Researcher: The target is a DUF1993 domain-containing protein from Alteromonas sediminis: MHRLILVNYWNKECWTLLTLFELTVPNYLRVINATIKVMEKGAEYLQGKGVDLDEIVTMQLADDMQPFSFQVTIVYHQAVNGMKGLLEGEFSPPQPVEKMSYSELIDYLKTGVTELSGFSEGQINARSNQPMYFKYADKSIPFTTENFVLAFTYPNLYFHATTIYDMLRMKGVPLGKPDFMGRLPIGLPE

The starting design is an 86-residue minibinder: MSEEEAARDFSRQMARRLAAKLAAVPLDSDDDEAVEDIAFEFMQLAMYTQEMGVPSGLSDETVDRIFDLFERYLERKARRRRRRRR

Co-folded model of the target and the binder:
């Protein structure tokens, strides 16, 4: 369902509010695509320096933080399974994933791009302002769809994407803020 | 230490931190930020342990208490919304 601006008499030419689709899929795609490019740049640079990428896959920023591979799989989970959960009304913790090499992690994110591109805009927009539950066994924590996206999915997505960027940056990969930001949606609607 | 044993150790550490936060919050607390923090920490633990295929490190009693806090929190928010509408 599209969110319509309830324009008053004096402001008939306002832009429409963002739809739930516009808040999710294109933005999730921007983050994942930027993360893929960051990781591809990382692989090229580190291999050129003779670094074993298996060591990158298992590296941790701190002893009590998850490894690089977990950061990547959570980016996938937050985006792809977050959209599935938005459509179904329930988001669950991720299922275990098999151990992956650095290149397999890139391919994993690329499958996420394909999956995100396949979600129906109409089905997403029909979920606007609907219940969405974080599920754990027979228990649940309730959100609205928009609150889950803005307060749970986005912070987690950016946190883990930033962690990936920072891990590679600390290893000397010549990354800058533009690599993390990706393609900015510059411009105004027609 | 194997990857599975390391994941179990991390999950136990996370569970201990969560249990300490829970112990500091009475069931009848009106400290919404503390309950929201517990909710977030619980979701993080659940995310990690499910992905890694390891136990959460939380007893059923602890999980039940966490959700008792959530239910009371939701009731307080609902009561506040009804009062605002009047």
């Amino acid at each position: 369902m599209h969110r319509l601006i309830l324009v008053n008499y004096w402001n008939k030419e306002c832009w429409t509010l963002l739809t739930l689709f516009e808040l999710t899929v294109p933005n999730y795609l921007r983050v994942i695509n930027a993360t893929i490019k960051v990781m591809e740049k990382g692989a090229e640079y580190l291999q050129g320096k003779g670094v074993d990428l298996d060591e990158i896959v298992t590296m941790q920023l701190a002893d009590d933080m998850q490894p690089f591979s977990f950061q990547v799989t959570i980016v996938y989970h937050q985006a792809v399974n977050g959209m599935k959960g938005l459509l179904e009304g329930e988001f669950s913790p991720p299922q275990p994933v098999e151990k992956m090499s650095y290149s397999e992690l890139i391919d994993y994110l690329k499958t996420g791009v394909t999956e995100l591109s396949g979600f129906s805009e109409g089905q997403i927009n029909a979920r606007s302002n609907q219940p969405m539950y974080f599920k754990y066994a027979d228990k649940s924590i309730p959100f609205t769809t928009e609150n889950f996206v803005l307060a749970f999915t986005y912070p987690n997505l950016y946190f883990h994407a930033t962690t990936i960027y920072d891990m590679l940056r600390m290893k000397g990969v010549p990354l800058g803020k533009p690599d993390f930001m990706g393609r900015l949606p510059i411009g105004l609607p027609e | 230490m194997s990857e599975e044993e390391a994941a179990r150790d991390f999950s136990r550490q996370m569970a201990r931190r969560l249990a300490a936060k829970l112990a500091a919050v009475p069931l009848d607390s009106d400290d919404d930020e503390a309950v929201e923090d517990i909710a977030f920490e619980f979701m993080q633990l659940a995310m990690y342990t499910q992905e890694m295929g390891v136990p959460s490190g939380l007893s059923d009693e602890t999980v039940d208490r966490i959700f008792d806090l959530f239910e009371r929190y939701l009731e307080r928010k609902a009561r506040r919304r009804r009062r605002r509408r009047r």

Where does it sit?

Modeller: The structures and outcomes here are all computed, not measured. Binder helix 2 lies across the target's F70, H77, P93, P94, F134 and Y136. Helix 3 covers the target strand from K139 to P142, and helix 1 reaches the target's D63, D64 and K99.

Researcher: What does A7S do, in binder helix 1?

Modeller: A7 has no steady contact with the target. The mutant ranks level with the starting design and is not kept. Serine finds no partner either.

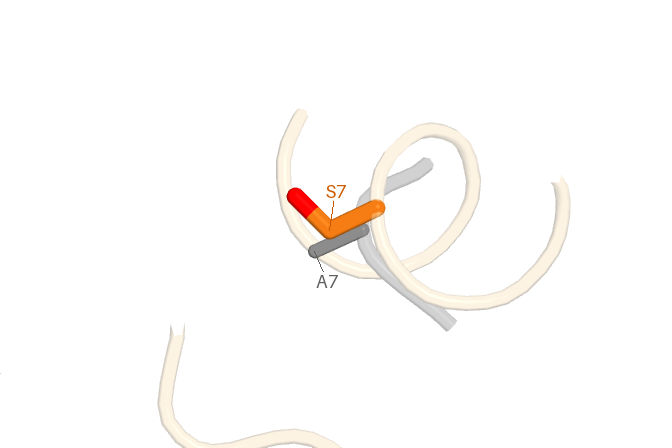
A7S, with no target residue near enough to draw; close-ups show old side chains in gray, new ones in orange and target residues in blue. These views use one predicted model apiece and draw its polar contacts as dashes; the text follows the consensus of the predictions, so the two can differ.

Researcher: And Q50W, in helix 2?

Modeller: Q50 rests against the target's P93. This mutant scores below the starting design. Tryptophan reaches the target's P93, P94 and F134, but the pose shifts: binder M47 leaves F91 and P93, and binder E3 loses its salt bridge to K99. The large ring probably crowds the interface.

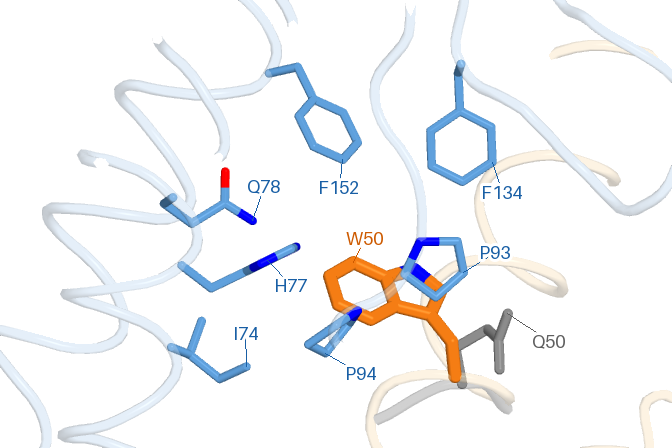
Q50W near target P93, P94 and F134, with the old binder laid onto the new pose.

Researcher: What about F10A/E51W?

Modeller: F10, in helix 1, lies against the target's D63 and D64. E51, in helix 2, touches the target's F70, P94 and V97 and hydrogen-bonds to T73. The mutant ranks higher and becomes the best design so far. A10 makes no steady contact, while W51 keeps F70, P94 and the bond to T73. Tryptophan may suit that largely nonpolar patch, or removing a ring from beside the aspartates may help; the effects cannot be separated.

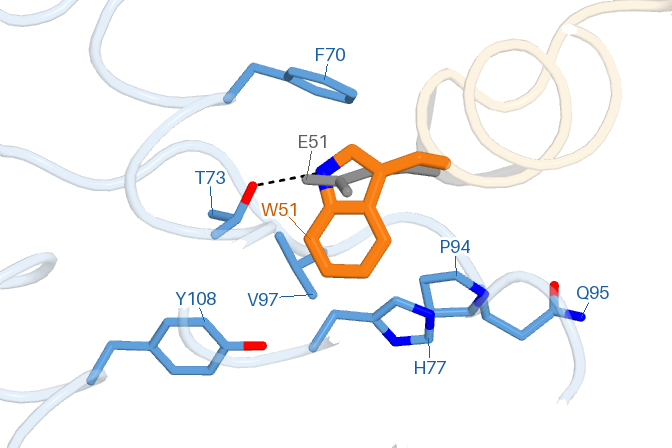
E51W beside target F70, T73 and P94.

Researcher: Then W51R, replacing that tryptophan?

Modeller: It gives up the ring against the target's F70 and P94, and is expected to be a stronger binder, so it is carried forward. Arginine keeps those contacts and the bond to T73, and its backbone hydrogen-bonds to that of P94. Binder M52 also meets F70. A long, flexible side chain plausibly combines packing and hydrogen bonding well here.

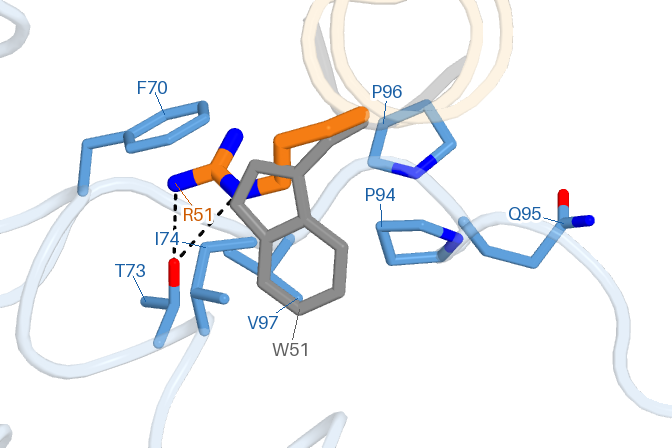
W51R among target F70, T73 and P94.

Researcher: How does M47Q/Q50E fare?

Modeller: Both are in helix 2. M47 nestles among the target's H77, F91, P93, P94 and F134, with Q50 on P93. The pair ranks lower than the best design so far. Q47 hydrogen-bonds to the target's Q78 and reaches F152 but loses H77 and F91, while E50 stays on P93. Lost nonpolar packing or a charge against proline could be responsible.

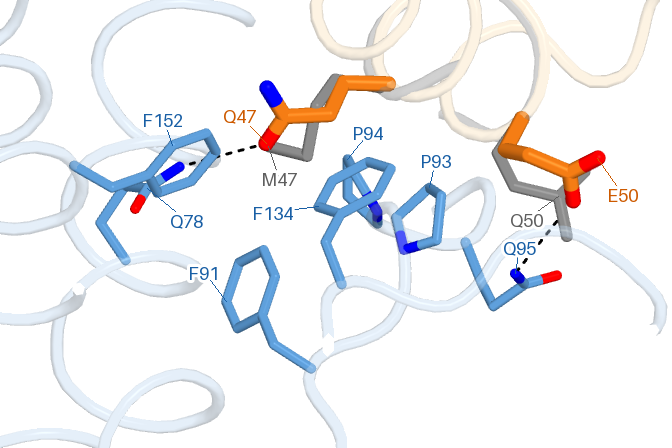
M47Q/Q50E near target Q78, F91, P93 and F134.

Researcher: And E3S/Q44N/A46Y/Y48Q?

Modeller: Binder E3 pairs with the target's K99. In helix 2, Q44 grazes the target's N156, A46 sits against F134 and Y136, and Y48 against Q66 and F70. The mutant scores far below the best design so far, and no reliable pose emerges. Tyrosine may not fit where alanine did, though any of the substitutions could contribute.

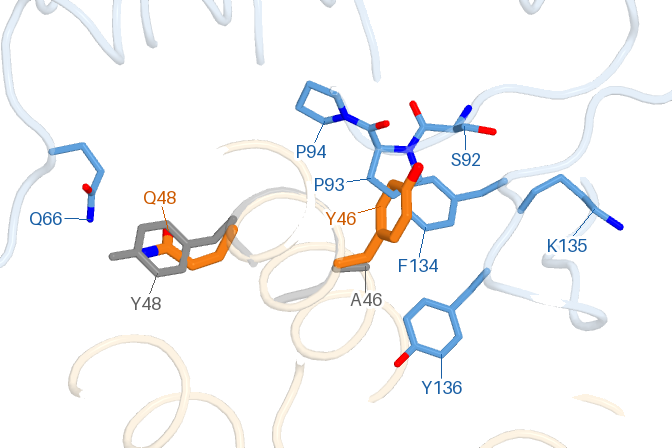
A46Y/Y48Q near target Q66, F134 and Y136, with the mutant laid onto the earlier pose.

Researcher: What happens with A6R, in helix 1?

Modeller: A6 has no lasting contact with the target. The ranking hardly moves, and the substitution is not kept. Even arginine's reach finds no steady partner in this design.

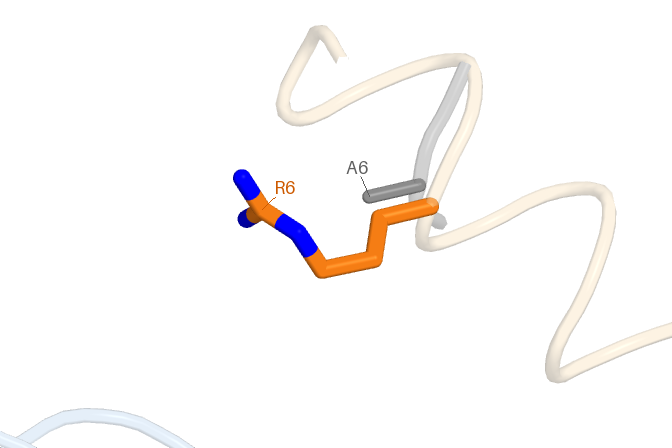
A6R, with no target residue near enough to draw.

Researcher: What about E3W/F42M/M47F/Q50F?

Modeller: Binder E3 has its salt bridge to K99. In helix 2, F42 touches the target's Y136 and I141, M47 fills the pocket by F91 and F134, and Q50 meets P93. A far weaker binder is expected, and its placement is too uncertain to read contacts. Rings at both 47 and 50 might overfill the space, but neither is isolated.

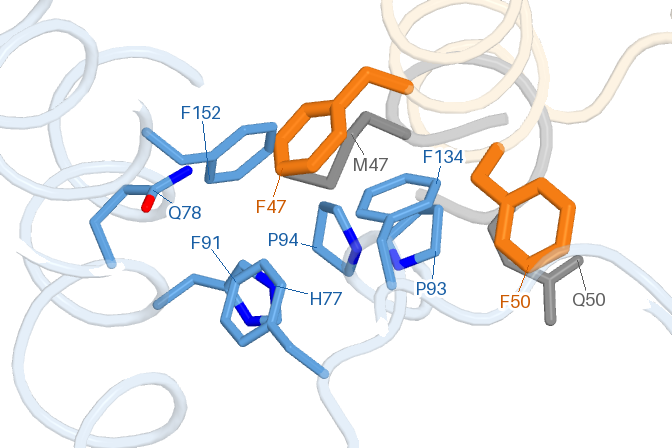
M47F/Q50F near target H77, F91, P93 and F134.

Researcher: And Q50G?

Modeller: This removes the side chain resting on the target's P93. It scores above the best design so far and replaces it. Glycine only brushes the target loop from P93 to P96; binder R51 gains I74, while M47 loses P93. Glycine usually costs helix stability, but here it may let the helix settle against the loop, consistent with the lower ranks of mutants carrying tryptophan, glutamate or phenylalanine there.

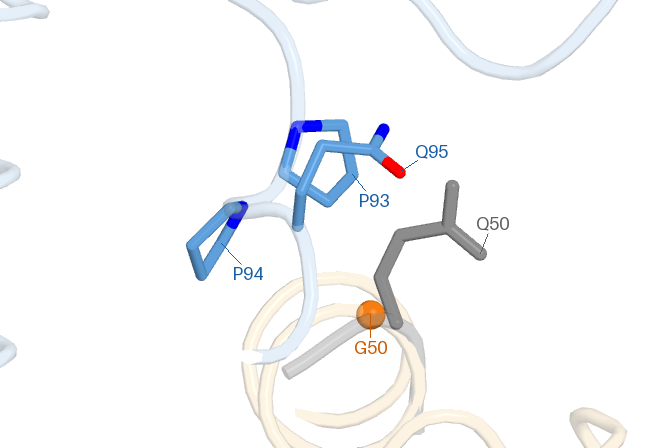
Q50G beside target P93, P94 and Q95.

Researcher: How about A6R/A7S/Y48V/R51W?

Modeller: Binder A6 and A7 have no steady partners. Y48 touches the target's Q66 and F70, while R51 contacts F70, T73, I74, P94 and V97. The combination ranks higher, and all four substitutions are carried forward. R6 now hydrogen-bonds to the target's Q60, and S7 to Q66. V48 keeps tyrosine's partners, and W51 lies against P67, S69 and F70, still bonded to T73.

Earlier, A6R and A7S each made no difference, and arginine outranked tryptophan at 51. Perhaps the smaller valine makes room for tryptophan and lets helix 1 approach, but no single substitution can take the credit.

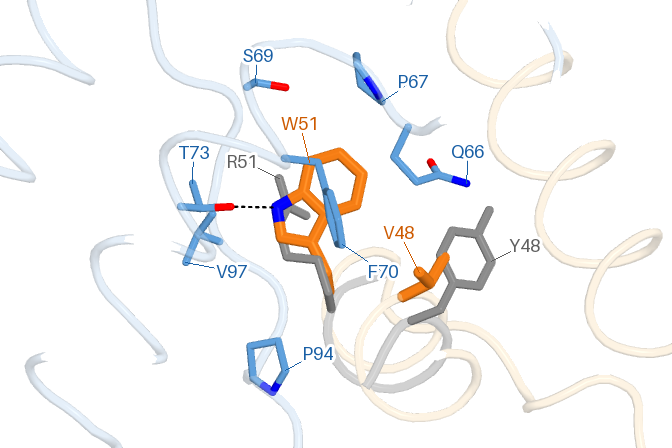
R51W/Y48V near target Q66, P67, S69, F70 and T73.

Researcher: What does S11L do, in helix 1?

Modeller: S11 only skims the target's Q66. The mutant scores about the same as the best design so far and is set aside. Leucine also just skims Q66, so it probably buries little. Binder Q13 and R17 gain contact with the target's D64, R17 through a salt bridge, without evident benefit.

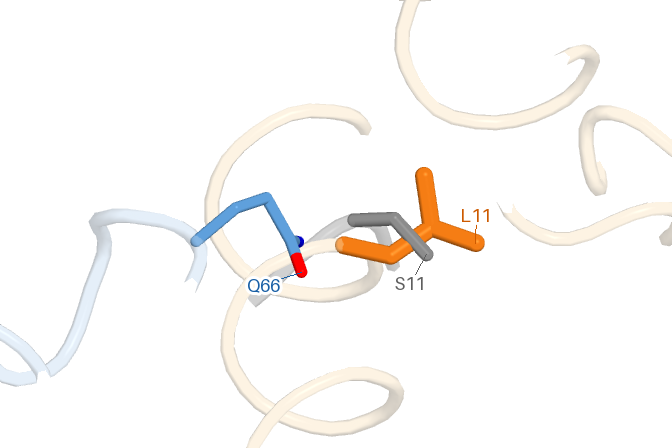
S11L beside target Q66.

Researcher: And Q13A, in the same helix?

Modeller: Q13 makes glancing contact with the target's D64. Predicted binding is essentially unchanged, so glutamine stays. Alanine loses that contact, which suggests it matters little.

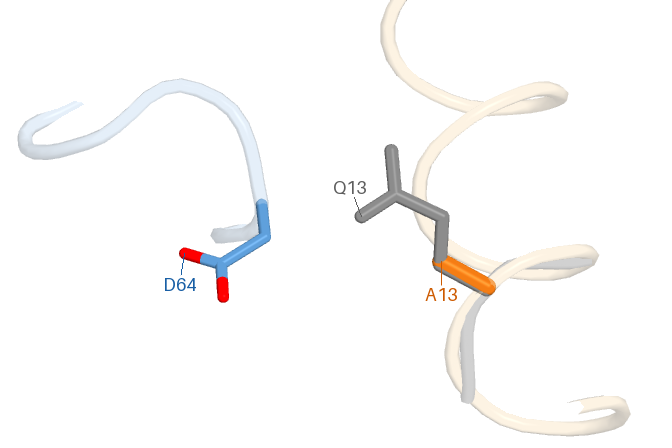
Q13A beside target D64.

Researcher: What about E3K/E4L/A10G/F42A?

Modeller: In helix 1, E3 now touches the target's T58, E4 grazes K99 and A10 rests on D64. F42 lies against the target's Y136. This mutant is expected to be a weaker binder. K3 gains a salt bridge to the target's E55 and a hydrogen bond to T58, but L4 and G10 have no steady contacts, A42 scarcely reaches Y136, and binder S7 loses its backbone bond to Q66. Lost aromatic packing and a more flexible helix 1 may outweigh the gains.

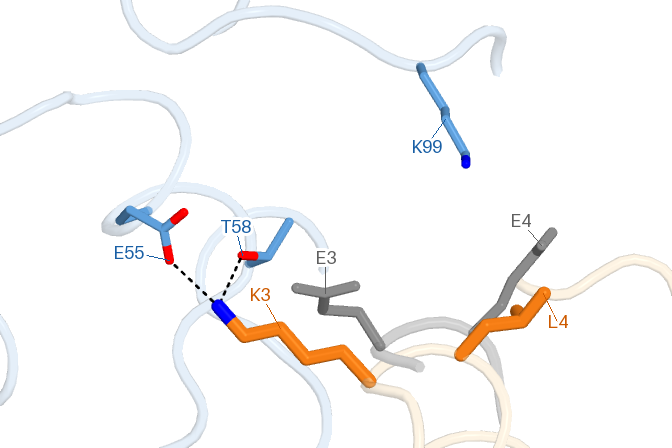
E3K/E4L near target E55, T58 and K99.

Researcher: How does W51H fare?

Modeller: Binder W51 covers the target's P67, S69 and F70 and bonds to T73. With histidine, the design ranks far lower and has no dependable pose. The smaller ring may cover too little of this patch when nothing else changes.

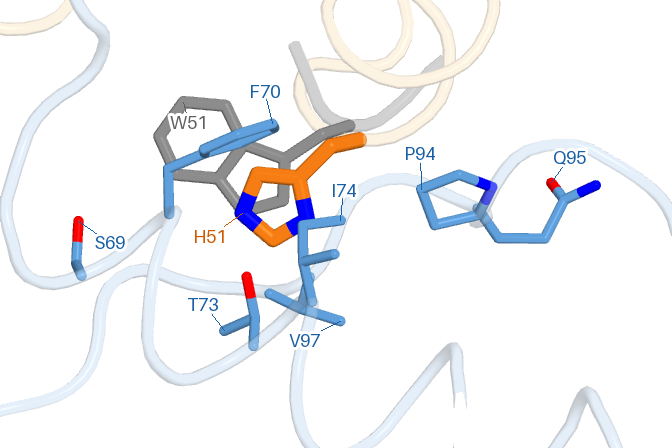
W51H near target S69, F70 and T73, with the mutant laid onto the earlier pose.

Researcher: And Q44D/M47E/W51H/S56P?

Modeller: Binder Q44 brushes the target's N156, M47 contacts I74, H77, F91, P94 and F134, and W51 sits by F70 and T73. S56, in a binder loop, grazes Y136. The mutant ranks about level with the best design so far, which stays. D44 has no steady partner, E47 hydrogen-bonds to the target's H77 and Q78, H51 touches F70 and bonds to T73, and P56 settles on Y136. The new contacts at 47 and 56 may compensate for the histidine, though which matters is unresolved.

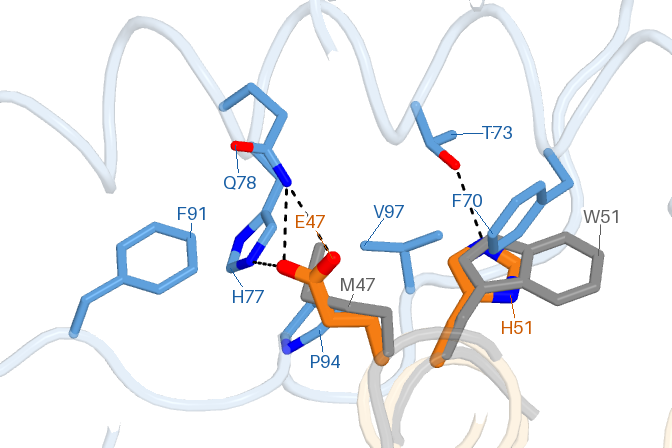
M47E/W51H near target F70, T73, H77 and Q78.

Researcher: Which design is best overall?

Modeller: The one carrying A6R/A7S/F10A/Y48V/Q50G/E51W. It ranks far higher than the start, with a confidently predicted interface: MSEEERSRDASRQMARRLAAKLAAVPLDSDDDEAVEDIAFEFMQLAMVTGWMGVPSGLSDETVDRIFDLFERYLERKARRRRRRRR

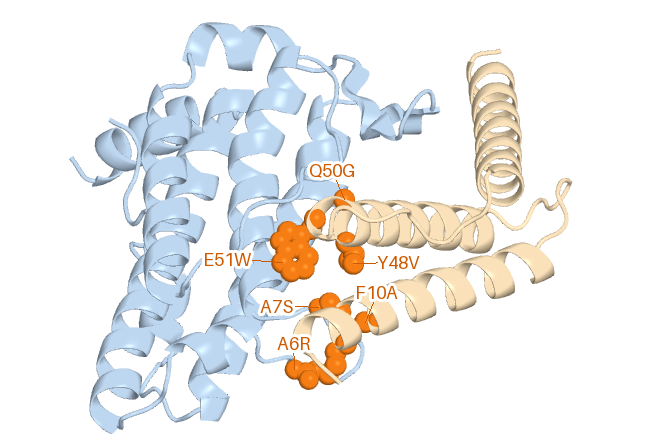
The final complex, with the target in pale blue, the binder in pale orange and side chains that differ from the start as orange spheres.

Researcher: What does this target want from a binder?

Modeller: The predictions favor a largely nonpolar helix 2 face, with binder F42, M43 and A46 against the target's F134 and Y136 region, and M47 by H77 and F91. Glutamate at 47 is tolerated in one combination. Position 50 does best as glycine beside the target's P93. Position 51 favors a large side chain that packs against F70 and hydrogen-bonds to T73: arginine in a design with Y48, or tryptophan in one with V48.

In helix 1, binder R6 and S7 bond to the target's Q60 and Q66, though only as part of the combined change, while 11 and 13 seem to matter little. In helix 3, binder F67, F70 and L74 cover the target strand around I141, and binder D64 pairs with K139; these positions, like 43, are never varied.

The predictions argue against bulk at 50, histidine alone at 51 and, less certainly, large rings at 46 or 47. Extra contacts do not guarantee a higher rank, and a substitution's value can depend on its neighbours.